Fitting a nanobody to a DNA repair methyltransferase

This site poses a problem of mixed chemistry. One helix presents aromatic side chains, a neighbouring loop offers backbone groups and a glutamate among nonpolar residues, and another helix carries both signs of charge. A binder has to cover the greasy parts without stranding the polar ones.

The target is the methylated-DNA--[protein]-cysteine S-methyltransferase of Endozoicomonadaceae: MVDPKRVWYILSQIPEGKVITYGKLAEMADAPKAARTVGNILKQLPAGTELPWHRVVNHKGKISVSKNTPRHQEQKMRLENEGVILATEKIDLKIYCWNGK

The starting binder is a 121-residue nanobody: QVQLVESGGGVVQPGRSLRLSCAASGFNFIFYRIGWYRQAPGKQRELVASIRLFIGRINYADSVKGRFTISRDNSKNTMYLQMNSLKPEDTAVYYCAKIELLPGGERYLYWGQGTQVTVSS

Computed backbone of the complex, before any changes:
């Protein structure tokens, strides 16, 4: 079982203007095969939180939630406000992926 | 329903101390920025101190650094403001606030009803 507090702690460390994948977040939380569970933990965060769930994207560098949802638009806006470029809805992970430091 | 209830205000002489409490319900402190604001007569409400998120990062207004200490007890969903070396300039109504991020990135604040602090000789 993934400890939500581990996930929250790692989230709080992701710098502004950087992203990580669900898989990397799960790996850092000592649960490398639990990316889906990490995704569920992030979905349960309450509205209006400053915990940076928006900095987590899928392995293709894309926002996971459907483009037609308010959550997708919120994540996109928050990333763009931090200077993250989404070219054709894709983030260049070579530029923007946080290395854990 | 978000509720914030301040207590601990009073009348004190300059140089003395007060400790304010803010009991919160309807939300969990660890997911938000929470803080103390104050409003002196004829002035705009101003930030005094804040704590944010699980990690508890703290920020102070320059005018209170070294004199005021913000803290919280997450198990009680309660925030505190220890106010030492009080000055007449600290006279104000003190408010507890919850800060949310709106989807566009703007901040929205929920307020308590306030507690009066009066520092006079």

Every structure and every effect on binding here is a computational judgement drawn from a modelled interface, and none has been measured. Numbering runs sequentially along each chain, with no antibody scheme, and residues are the nanobody's unless marked as the target's.

At the start, F31 in CDR1 lies against target W8, L45, P46 and L51, and Y32 runs along the target loop from P46 to T49. R33 forms a salt bridge with target E50. In CDR2, L53 meets target E50 and L51, and F54 meets target W8 and Y9. In CDR3, L101 makes a backbone-to-backbone hydrogen bond with target G48, and P103 rests on target E74.

1. When it comes to G56D+L101T+G104T, predicted binding gets worse. T101 keeps the backbone bond to target G48 but loses leucine's packing against target E50. T104 adds a backbone hydrogen bond to target N81, and position 56 in CDR2 stays out of contact. The smaller, more polar side chain at 101 may cost more than the new bond returns.

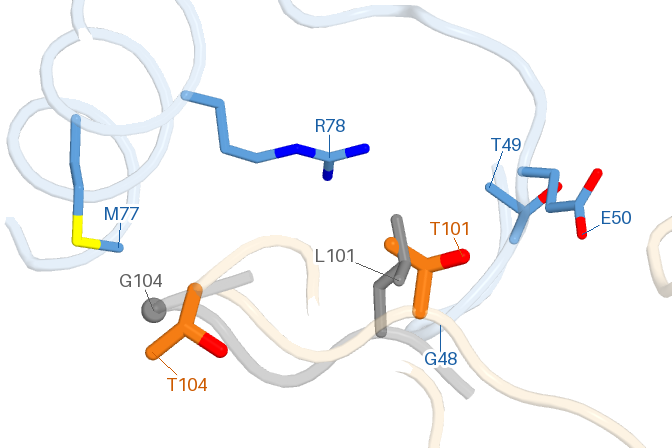
L101T and G104T near target G48, E50, M77 and R78, with old side chains gray, new ones orange and target residues blue. Only one of the repeated predictions is pictured each time, with dashes for its possible hydrogen bonds; some don't hold up in repeat predictions, and the text doesn't count them.

2. For binding, F54N+G104A is predicted to be very harmful. The phenylalanine lies against target W8 and Y9, whereas asparagine finds no steady partner, and L53 slips off target E50. Gains elsewhere, including A104 against target M77 and L101 against target R78, do not compensate. I suspect the target's aromatic pair needs nonpolar cover.

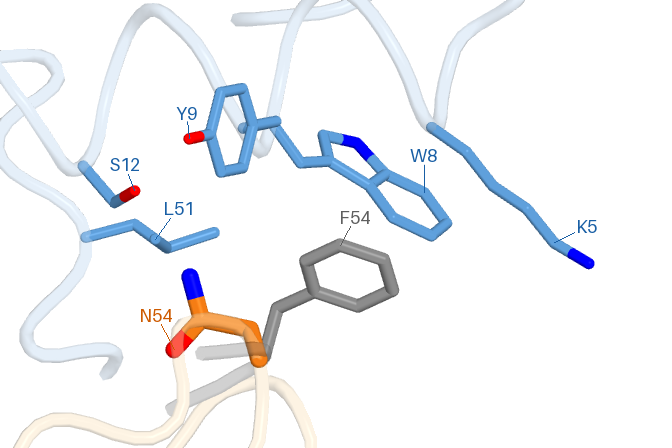
F54N beside target W8, Y9, S12 and L51.

3. When R52Q+P103L enters the working design, still the starting sequence, modelled binding declines. Position 52 in CDR2 only grazes target E50 before and after, and leucine rests on target E74 as proline does. E100 loses its contact with target G48, but otherwise the contacts explain little.

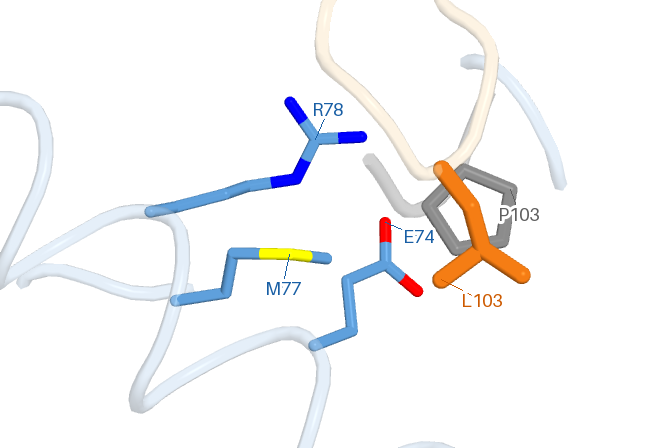
P103L beside target E74, M77 and R78.

4. For the F31A+R52K+L53E mutant, computed affinity falls steeply. Of the ring's partners, A31 keeps only target P46, although F54 picks up target L45, P46 and L51. E53 hydrogen-bonds to the target loop but brings its negative charge close to target E50, which K52 merely brushes. Lost nonpolar burial and charge repulsion are both plausible causes.

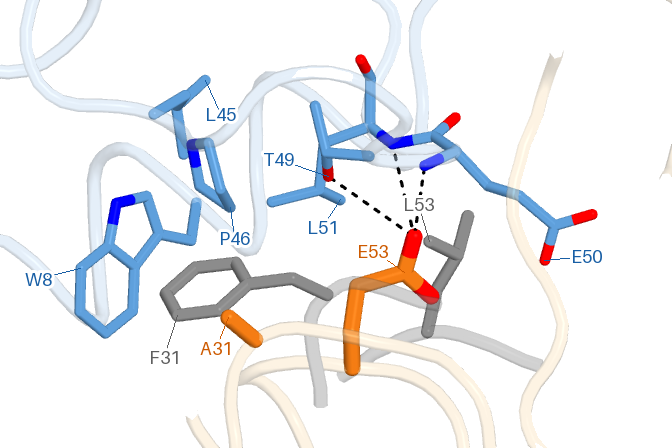
L53E and F31A among target W8, L45, P46, E50 and L51.

5. L53A+F54M+I55L is expected to improve binding. A53 still touches target E50 and L51 and gains a backbone hydrogen bond to that glutamate, while F31 pairs backbone to backbone with it and R33 stops packing on it. M54 keeps target W8 and Y9 and adds target S12 and L51. L55 settles on target Y9, S12 and Q13, where isoleucine hardly reaches. A smaller residue followed by flexible nonpolar ones may let CDR2 seat more closely, though no single change can be credited. This becomes the working design.

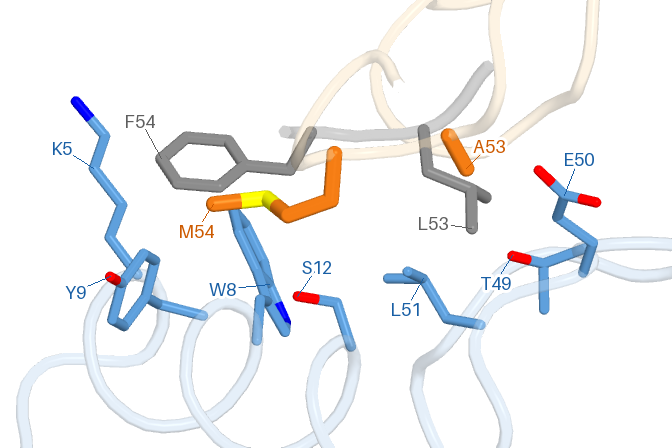
F54M and L53A with target W8, Y9, S12, E50 and L51.

6. With F31I+L101V+P103N, predicted binding gets much worse. I31 loses target L45 and the backbone bond to target E50, and Y32 loses its hydrogen bond to target A47. V101 holds target G48 but gives up target E50 and R78, both touched by leucine in the working design. N103 adds target M77. The shorter, beta-branched side chains at 31 and 101 probably fill their places less well.

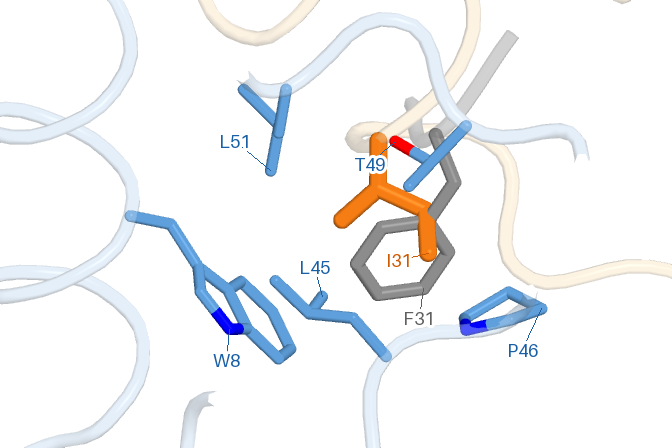
F31I among target W8, L45, P46, T49 and L51.

7. In the model, Y32L+L101S+G104H is severely harmful to binding. The changes remove the tyrosine that covers the target loop and the leucine on target E50 and R78, and put a ring where glycine skims target M77 and N81. The nanobody can no longer be placed reliably, so there are no new contacts to interpret.

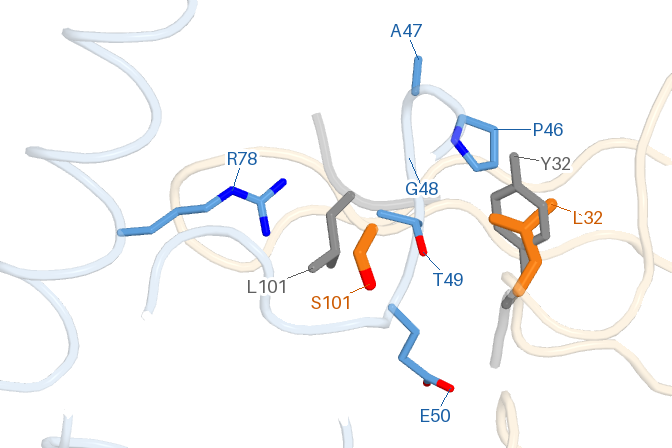
Y32L and L101S with the target loop from P46 to E50 and target R78.

8. When Y32L+L102E is introduced, computed binding declines sharply. Again no trustworthy pose emerges. L102 only skirts target E74 and R78, whereas Y32 lies along the target loop and bonds to the backbone of target A47. Y32L, shared with the previous mutant, is the natural suspect, but a new carboxylate near target E74 could also hurt.

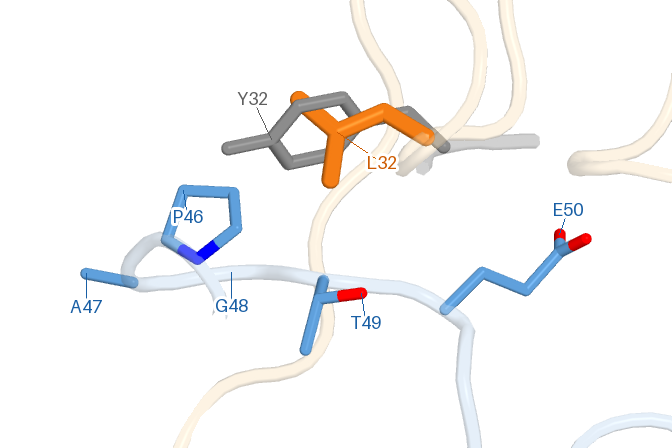
Y32L with target P46, A47, G48, T49 and E50.

9. For the Y32N+M54I+L102G mutant, predicted affinity declines. N32 bonds to the backbone of target G48 but gives up the ring's packing, I54 loses target Y9, and position 102 remains peripheral. R52 gains contact with target E50, and G104 with target N81. Keeping a hydrogen bond to the loop might be why this fares less badly than the Y32L mutants, although the accompanying changes differ.

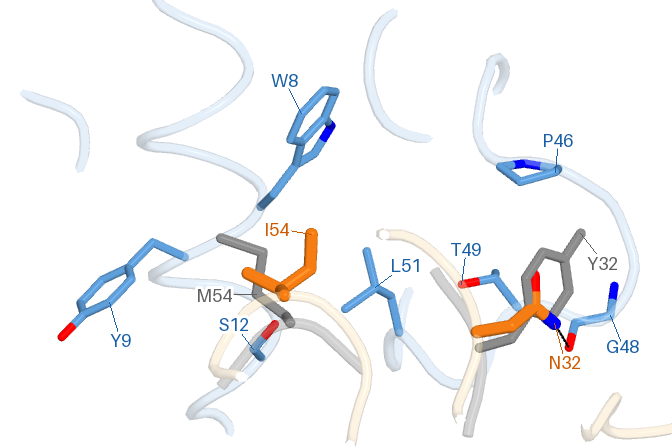
M54I and Y32N with target W8, Y9, S12, P46 and G48.

10. F29I+Y108K probably improves binding, by the model's estimate. Neither position 29 in CDR1 nor 108 in CDR3 touches the target steadily, before or after. Neighbouring I30 regains a contact with target W8 that it has in the starting design. A small shift of CDR1 is conceivable, but the contacts do not settle the cause. Both changes join the working design.

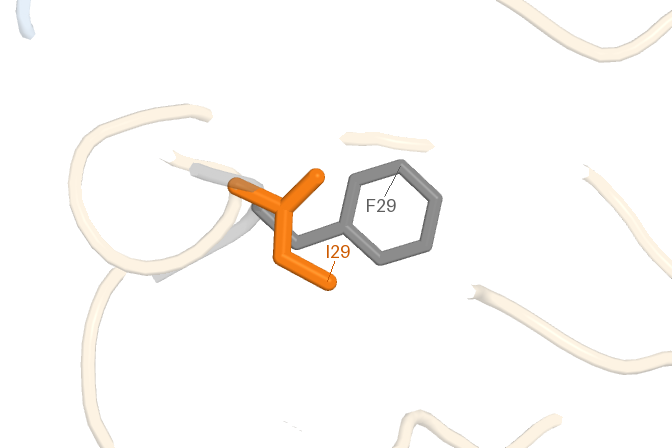
F29I, with no target residue near enough to be drawn.

11. As for F31R+R33I+G104P, modelled binding gets far worse, and the complex has no dependable arrangement. R33 and G104 make only glancing contacts in the working design, while F31 is surrounded by target W8, L45, P46 and L51. A charge in that nonpolar patch is the likeliest trouble, though proline could also distort CDR3.

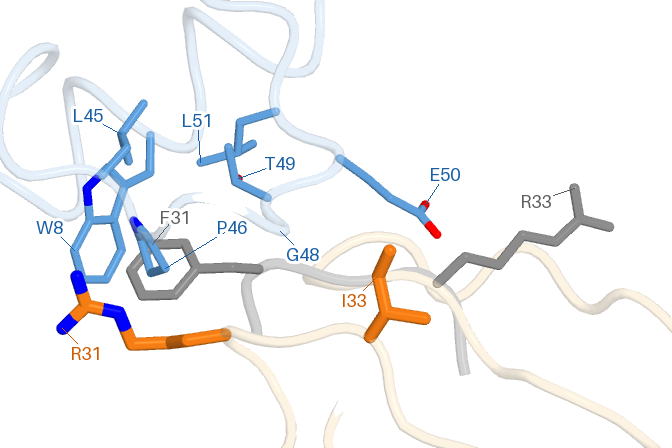
F31R and R33I with target W8, L45, P46, E50 and L51.

12. For predicted binding, R52Y+L55Y+L101H is very damaging. In the working design R52 forms the salt bridge with target E50, and tyrosine trades that for packing on target E50 and L51. Y55 stays on target Y9 and adds bonds to the backbone of target W8 and Y9, while H101 hydrogen-bonds to target E50 in place of packing on it. However, A53 loses its hold on target E50 and I30 leaves target W8. The bulkier rings may disturb a close fit that their new bonds cannot replace.

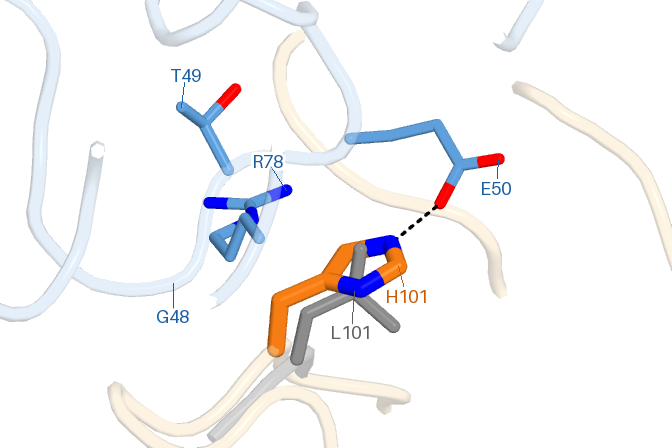
L101H beside target G48, T49, E50 and R78.

13. When A53R+L55Y goes into the working design, expected binding drops a long way. R53 still touches target E50 and L51 but lacks alanine's backbone hydrogen bond. Y55 lies on target Y9 and S12, while M54 loses target Y9. A new salt bridge from R107 to target E50 does not rescue the mutant. Crowding along CDR2 is again a reasonable reading.

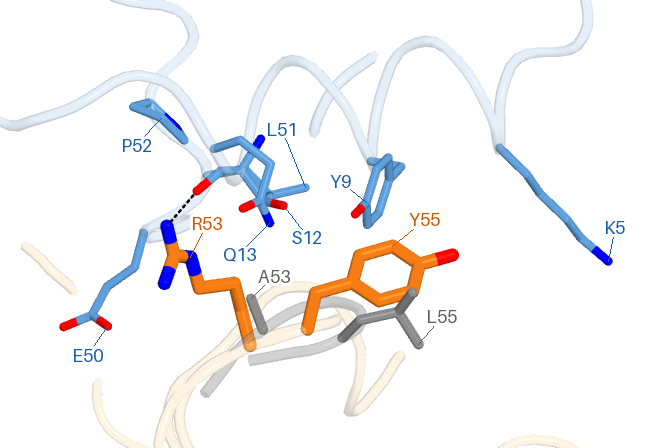
A53R and L55Y with target Y9, S12, Q13, E50 and L51.

14. For the G56D+L101I+G104T mutant, computed affinity holds about steady. I101 keeps target G48 and E50 but not target R78, T104 bonds to target N81, R33 re-engages target E50, and D56 makes no steady contact. The first mutant has the same changes except for threonine at 101. The backgrounds differ, but the comparison suggests that a leucine-sized nonpolar side chain suits this position. The changes are not kept.

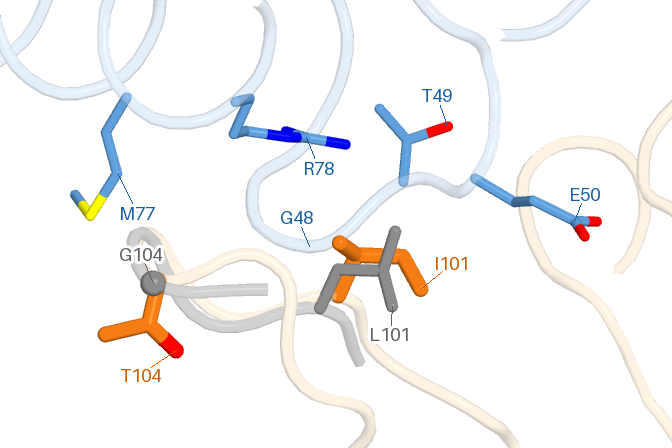
L101I and G104T near target G48, E50, M77 and R78.

15. R33Y+A53N+L101R is predicted to impair binding greatly. Y33 makes fuller contact with target E50, but N53 abandons target E50 and L51 for target S12. R101 gains a salt bridge to target E50, yet loses the backbone bond to target G48 and sits near the like charge of target R78. The ion pair seems a poor exchange for the backbone bonds.

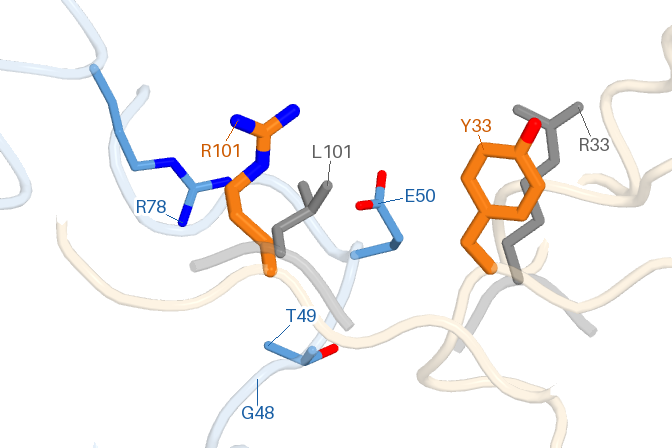
L101R and R33Y with target G48, T49, E50 and R78.

16. With N28T+E100S+G104T, modelled binding stays about where it is. Position 28 in CDR1 remains out of contact, S100 only brushes target G48 where glutamate packs against it, and T104 grazes target M77 much as glycine does. These side chains appear to contribute little, and the working design is unchanged.

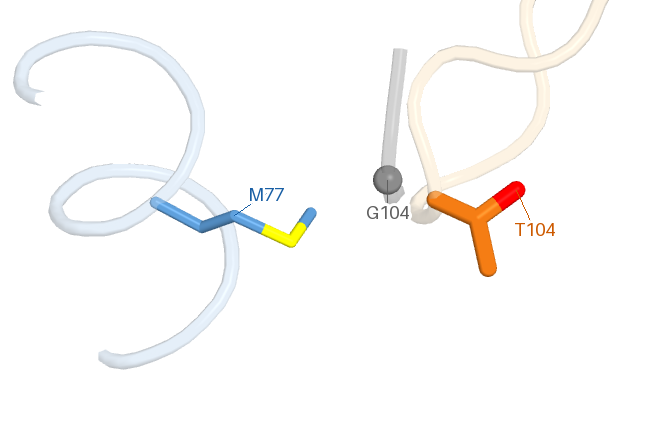
G104T beside target M77.

The best design overall carries F29I+L53A+F54M+I55L+Y108K, has a confidently modelled interface, and is predicted to bind far better than the start: QVQLVESGGGVVQPGRSLRLSCAASGFNIIFYRIGWYRQAPGKQRELVASIRAMLGRINYADSVKGRFTISRDNSKNTMYLQMNSLKPEDTAVYYCAKIELLPGGERKLYWGQGTQVTVSS

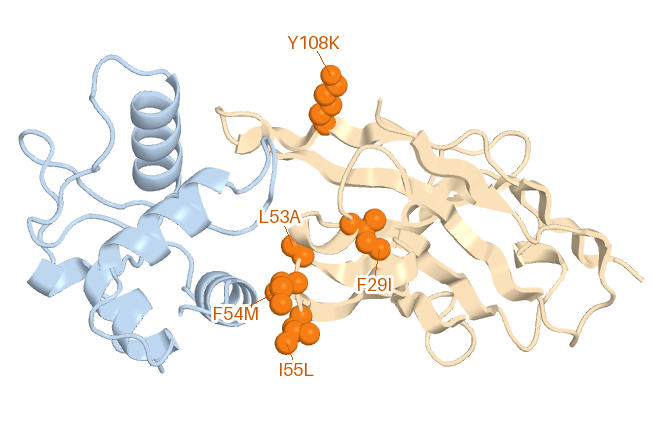
The whole final complex, with the target pale blue, the nanobody pale orange and side chains that differ from the start as orange spheres.

The predictions favor a binder that covers the target's nonpolar patch while hydrogen-bonding to the adjacent loop. In CDR1 that means phenylalanine at 31, against target W8, L45, P46 and L51, and tyrosine at 32, which both packs and bonds along the loop. In CDR2 they favor a small residue at 53, followed by flexible nonpolar ones such as M54 and L55 over target W8, Y9 and S12, with R52 paired to target E50. In CDR3, leucine or isoleucine at 101 keeps both the backbone bond to target G48 and the packing on target E50. I29 and K108 are favored as a pair, for reasons that remain unclear.

The changes all come in groups, so these assignments are inferences. On that footing, the predictions argue against replacing the rings at 31 and 32, putting bulk or charge at 53, using a small polar residue at 54 or tyrosine at 55, and making 101 smaller, polar or charged. Extra hydrogen bonds and salt bridges do not appear to repay a loss of that close fit.